A tryptophan, set among arginines on a helix and close to a glycine-rich loop, marks this site on an acylphosphatase from Microbacteriaceae. The binder is an 86-residue minibinder that meets the site with its second and third helices.

Target sequence: MRFVRVIVRGRVQGVGFRWFARSMAQEHDVSGWVRNRPDGSVEAELCGTADAVDAVLAALRRGPAGAHVRTVESEDATGTPSAGFEIRPTD

Starting binder: MSVFERIEAFLRRLQGMPTLSQMKREFHKFREAIYEELKRELGEEEYERIAERVAEVFQDIEDWLERLERAEKAAAEGGGAAALNQ

A model of the two together, with the target as the first chain:
């Protein structure tokens, strides 16, 4: 079980990134959440098997059609896994 | 018709939809379609330049939908409080 915090930078807001992230997380049975940050980045927490988390991270580097992803930074985190994947409001 | 005129026309349709849930789904569909069409019609450099401007406009629409969602939630909570006070 891996728990990671992710910051995605680039043209990643206004492109359906949060909706895309939720779709990919659901496809791979990854729980957590995603939100826009005021600085233009997208922040997420991903929790699942190592293979599932790696698959979602690879998808985030590609992004949806409108995105231009420059960087995806991830680091190990701790916390209590949620039951699903949530889109959170911008904060 | 320019992409920005198409977005403006879409916004007028969006404002007439009956639920926030439908507005969000239709916006997602419209947004995806716009990027796919632009990618198909434009060269890479022009696409990236236009997509930057389009993403800014779509983010403004997203922010507006978030404000509507907060207002809808606040009204529901106020309505619930009123019901409890009857």
């Amino acid at each position: 079980m891996r728990f990671v915090r992710v910051i995605v930078r680039g043209r990643v807001q206004g492109v359906g990134f949060r909706w895309f992230a939720r779709s990919m997380a659901q496809e791979h049975d990854v729980s957590g959440w995603v939100r826009n940050r005021p600085d233009g980045s997208v922040e997420a927490e991903l929790c699942g098997t190592a293979d599932a988390v790696d698959a979602v991270l690879a998808a985030l580097r590609r992004g949806p059609a409108g995105a231009h992803v420059r960087t995806v930074e991830s680091e190990d985190a701790t916390g209590t896994p949620s039951a699903g994947f949530e889109i959170r409001p911008t904060d | 018709m320019s992409v920005f005129e198409r977005i403006e026309a879409f916004l007028r349709r969006l404002q007439g939809m009956p639920t926030l849930s439908q507005m969000k789904r239709e916006f997602h569909k419209f947004r995806e379609a716009i990027y796919e069409e632009l990618k198909r019609e434009l060269g890479e450099e022009e696409y990236e330049r236009i997509a930057e401007r389009v993403a800014e406009v779509f983010q403004d629409i997203e922010d507006w939908l978030e404000r509507l969602e907060r207002a809808e939630k606040a009204a529901a909570e106020g309505g619930g409080a009123a019901a409890l006070n009857q």

All structures and outcomes here are computed predictions, untested by experiment. Each trial makes one substitution in the working design, meaning the best binder so far, and is judged against it.

The first trial is Tyr35Thr, in binder helix 2. The tyrosine hydrogen-bonds to the backbone of target Gly14 and rests against Val15, Ala65 and Gly66 in the target's loops. Predicted engagement of the target wanes sharply, and the variant cannot be placed on the site with confidence. Threonine keeps a hydroxyl but is probably too short to reach the backbone or span both loops.

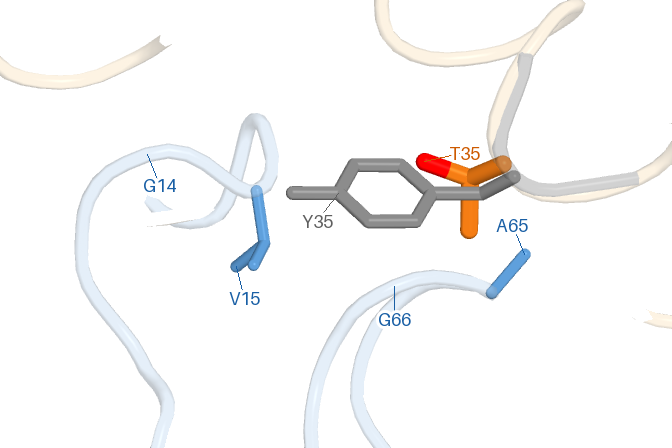
Tyr35Thr laid onto the earlier design's pose, with the old side chain gray, the new one orange, and target Gly14, Val15, Ala65 and Gly66 blue. The close-ups each come from a single predicted structure, whose polar contacts are dashed; a bond that most other predictions lack is treated as absent in the text.

Gln59Leu, in helix 3, replaces another hydrogen-bond partner of the target's Gly14 backbone. Its modelled effect on binding, judged against the working design, is a large reduction. No reliable bound arrangement emerges, plausibly because leucine offers the loop's polar groups nothing to pair with.

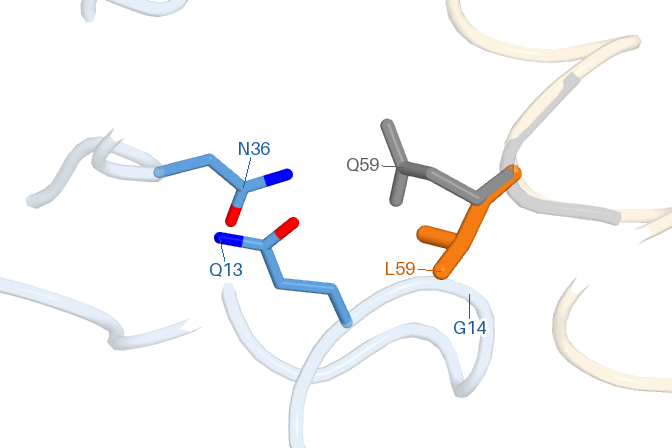
Gln59Leu laid onto the earlier design's pose, beside target Gln13, Gly14 and Asn36.

Phe58Trp changes the helix 3 ring that lies against target Gly14. For the complex, this is predicted to be a strongly affinity-reducing change. The binder's position becomes uncertain. Glycine lets a ring come close to the main chain, and the larger indole may not fit that space.

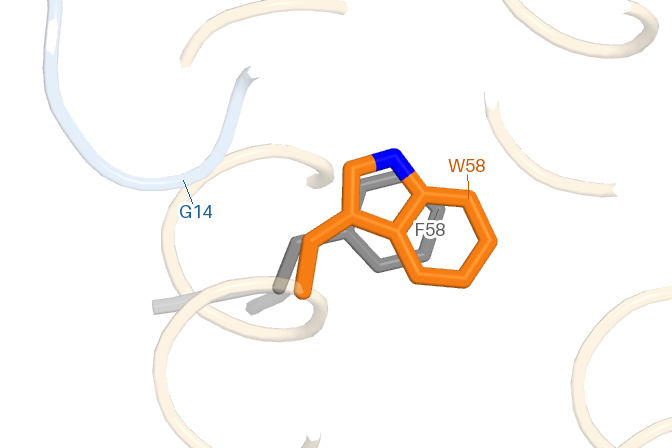
Phe58Trp beside target Gly14.

In Glu62Ala, the original helix 3 glutamate lies along target Arg18 and forms a salt bridge with it. Given this substitution, computed binding drops steeply. Alanine only grazes Arg18, and binder Glu52 also stops packing against target Arg11. The loss of both reach and a polar carboxylate is the likely cause.

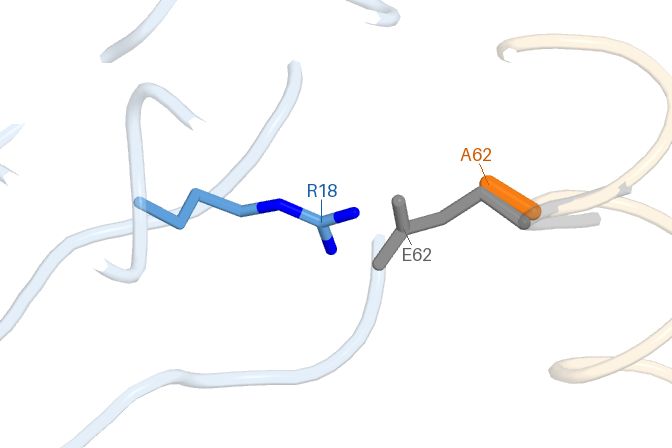
Glu62Ala beside target Arg18.

Glu48Arg reverses the charge of a helix 3 residue that is salt-bridged to Arg11, on a target strand. If it were made, binding would be expected to be severely compromised. The model finds no convincing placement for the variant, which is consistent with repulsion between two arginines where opposite charges used to pair.

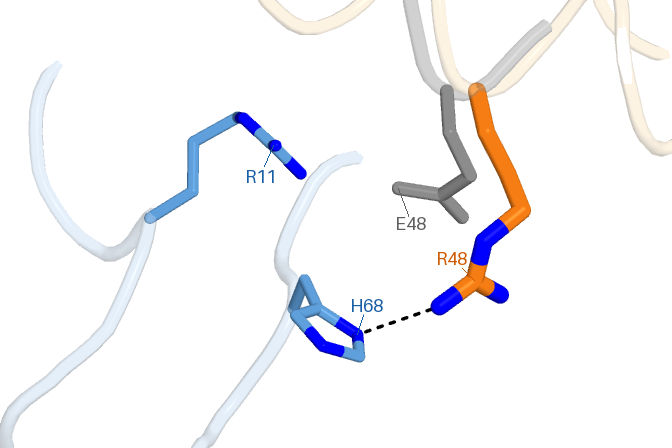
Glu48Arg with target Arg11 and His68.

His28Asn alters a helix 2 residue that leans on target Trp19, the site's tryptophan. It yields a binder predicted to be about equivalent to the working design. Asparagine still contacts Trp19, while binder Lys39 loses its hydrogen bond to the backbone of target Ala65. A ring seems unnecessary at this position, but with no clear gain, the starting binder remains the working design.

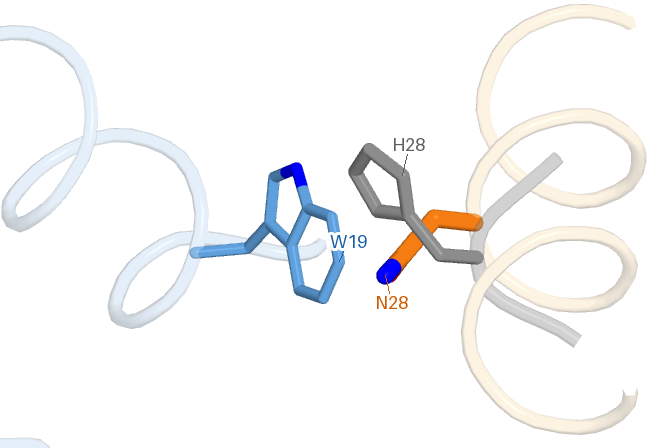
His28Asn beside target Trp19.

Glu52Val replaces a helix 3 glutamate that both packs against target Arg11 and pairs with its charge. Modelled engagement of the target wanes. Valine hardly reaches Arg11, and its short, nonpolar side chain presumably cannot satisfy the guanidinium group.

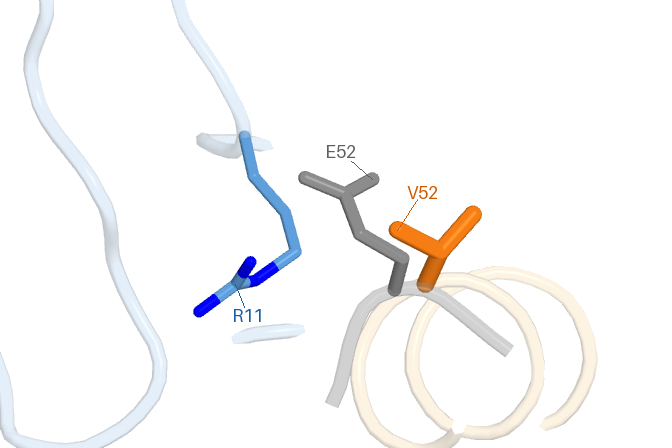
Glu52Val beside target Arg11.

Glu52Asn exchanges the same salt-bridging glutamate for a shorter, neutral amide. The predicted effect on binding is an improvement, and Asn52 is carried forward in the working design. The asparagine hydrogen-bonds to target Arg11. Taken with the valine result, this suggests that the position needs a polar partner for the arginine but no charge, perhaps because binder Glu48 already supplies one.

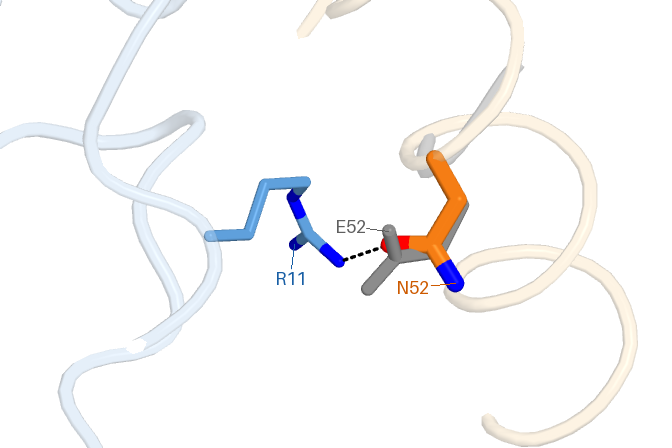
Glu52Asn beside target Arg11.

Phe58Tyr adds a hydroxyl to the ring that covers target Gly14. In the modelled complex, this is an affinity-reducing change. Tyrosine still lies against Gly14, so the contacts do not explain the result. Since tryptophan also fares worse than phenylalanine, there may be little tolerance here for added bulk or polarity.

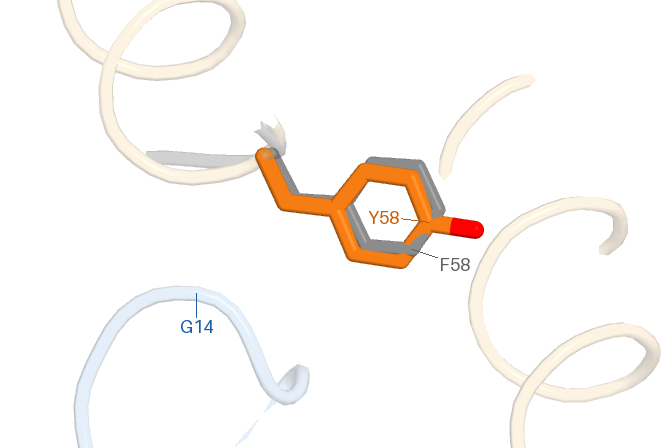
Phe58Tyr beside target Gly14.

Gln59His puts an imidazole in place of the amide that bonds to the target's Gly14 backbone. Given this substitution, predicted binding drops. Histidine instead touches and hydrogen-bonds to target Gln13, while binder Glu62 picks up a bond to the Gly14 backbone. Unlike leucine, it keeps a polar link to the loop, though its rigid ring may fit less comfortably than flexible glutamine.

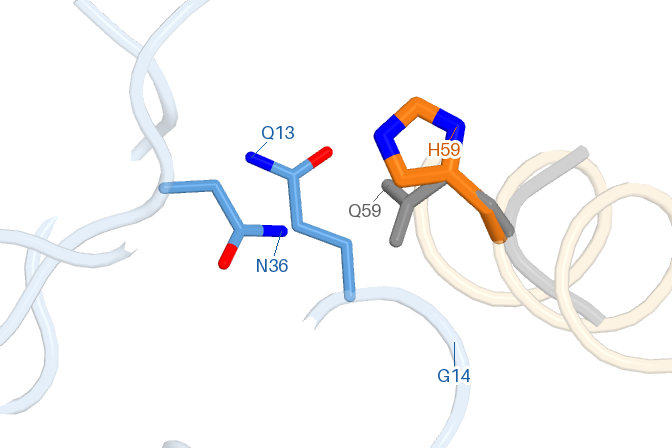
Gln59His with target Gln13, Gly14 and Asn36.

Tyr35Leu returns to the tyrosine that bonds to target Gly14 and covers Val15, Ala65 and Gly66. If it were made, binding would be expected to suffer badly. No dependable model of the complex results. Neither a small hydroxyl-bearing residue nor an aliphatic one stands in for tyrosine, which suggests that the loops call for its long, flat ring, perhaps together with the polar tip.

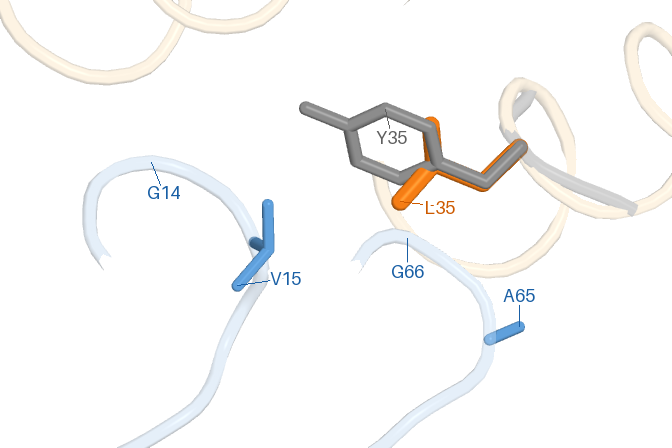
Tyr35Leu laid onto the earlier design's pose, with target Gly14, Val15, Ala65 and Gly66.

Arg25Glu reverses a charge on helix 2, where the arginine only brushes target Trp19. It yields a binder computed to be roughly equivalent to the working design, and is not kept. The glutamate makes no lasting contact with the target, so the position is probably too peripheral for its charge to matter much.

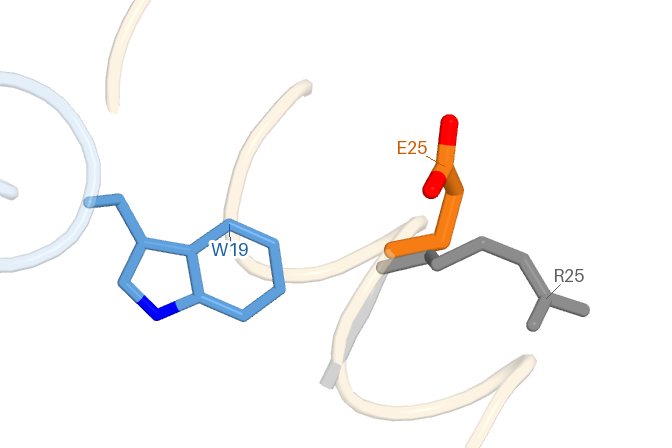
Arg25Glu with target Trp19.

Glu66Ser shortens a helix 3 side chain that forms a salt bridge with target Arg18 and a hydrogen bond with target Thr90. Predicted engagement wanes markedly, and the binder no longer has a well-defined place on the site. Serine likely lacks the charge and length to hold this end of the interface.

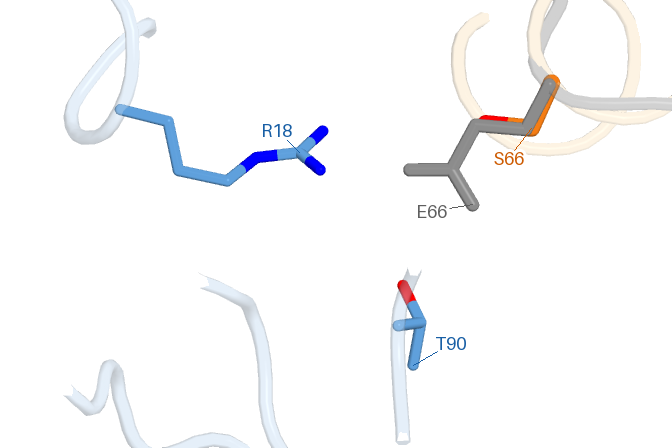
Glu66Ser laid onto the earlier design's pose, with target Arg18 and Thr90.

Phe27Tyr adds a hydroxyl to a helix 2 ring that has no consistent contact with the target. Its computed effect on binding is an improvement, and Tyr27 joins Asn52 in the working design. The tyrosine rests against target Trp19, and contacts shift elsewhere. Binder Arg31 gains a hydrogen bond to the target's Val15 backbone, binder Ala55 meets target Gly14, and binder Lys24 comes near the like charge of target Arg22. Meanwhile, binder Tyr47 and Gln59 lose their bonds to the backbone of target Ala65 and Gly14, respectively, and binder Glu62 loses its salt bridge to target Arg18. The gain may reflect this resettling as much as the tyrosine's own contact.

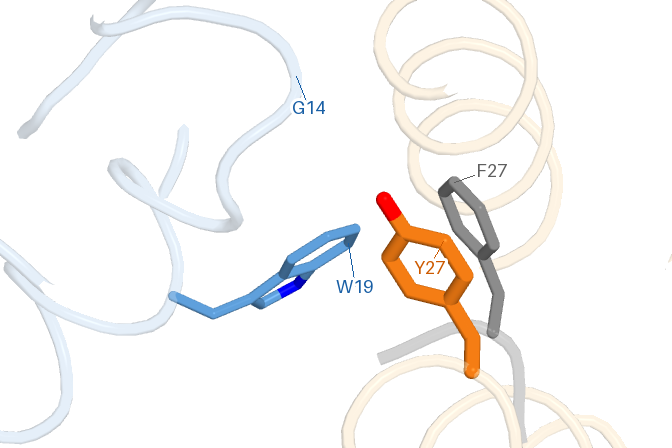
Phe27Tyr with target Gly14 and Trp19.

Lys24Leu replaces the helix 2 lysine that now sits near target Arg22. This is predicted to be an affinity-enhancing change, and Leu24 is carried forward. Leucine settles against target Trp19, while binder Tyr27 loses that contact. Binder Glu62 gains a hydrogen bond to the target's Gly14 backbone, and binder Glu66 now lies against target Arg18 and Trp19. The substitution probably both relieves charge repulsion and gives the indole a nonpolar neighbour, though the trial cannot separate the two.

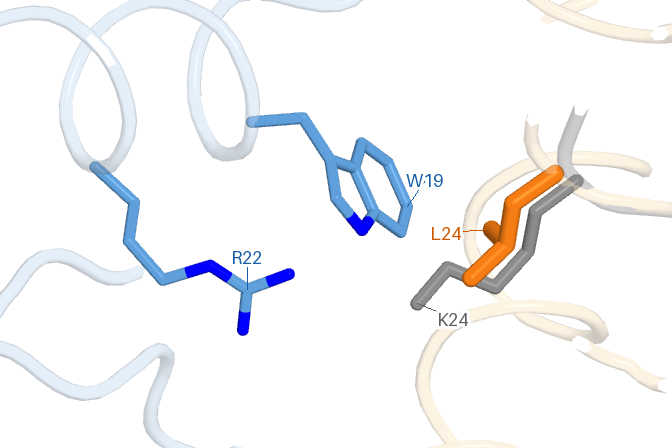
Lys24Leu with target Trp19 and Arg22.

Glu66Asp removes one methylene from the glutamate lying against target Arg18 and Trp19. Given this substitution, modelled binding stays about level, and the working design keeps Glu66. Aspartate forms a salt bridge with Arg18 and still touches Trp19. Set beside the serine result, which comes from an earlier working design, this suggests that the acidic group matters more than its exact reach.

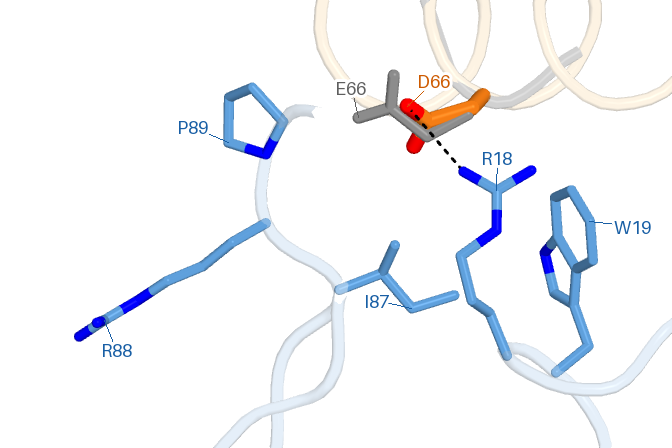
Glu66Asp with target Arg18, Trp19, Ile87, Arg88 and Pro89.

The best design overall carries Lys24Leu, Phe27Tyr and Glu52Asn. It is predicted to bind far better than the starting binder, and its interface is modelled with confidence.

Final binder: MSVFERIEAFLRRLQGMPTLSQMLREYHKFREAIYEELKRELGEEEYERIANRVAEVFQDIEDWLERLERAEKAAAEGGGAAALNQ

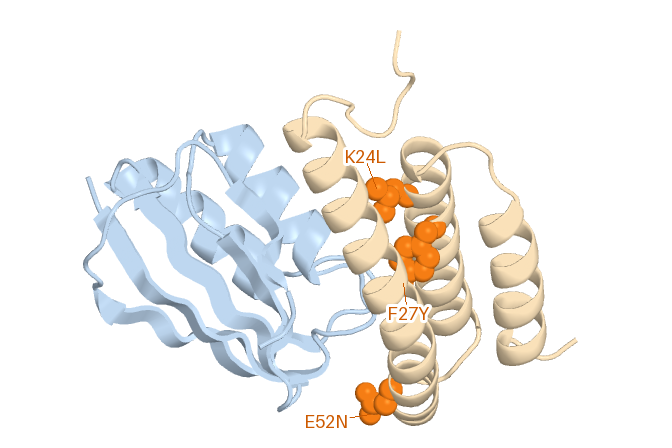
The whole final complex, with the target pale blue, the binder pale orange and the side chains that differ from the start as orange spheres.

Against this target, the predictions favor a close fit to the loop around Gly14. On the binder, that means tyrosine at 35 to bond to the backbone and span both target loops, phenylalanine at 58 over the glycine, and glutamine at 59, which ends up hydrogen-bonded to target Gln13. They also favor glutamate at 62, which in the final model bonds to the backbone of target Gly14, Val15 and Gly16. Binder Arg31 contacts the same loop, though no trial varies it.

On either side, the target's arginines are best met by acidic or polar groups: binder Glu48 and a neutral Asn52 for Arg11, and either acid at binder position 66 for Arg18. Target Trp19 is well served by leucine at binder position 24, with histidine or asparagine at 28. Tyrosine is favored at 27 despite having no steady contact in the final complex. That model also shows salt bridges from binder Asp63, Glu69 and Lys73 to target Arg18, Arg22 and Glu86, respectively, whose value the trials do not test.

The predictions argue against positive charge at binder position 48 and probably at 24, smaller side chains at 35, larger rings at 58, leucine or histidine at 59, valine at 52, and trimming the acids at 62 and 66 to small neutral residues.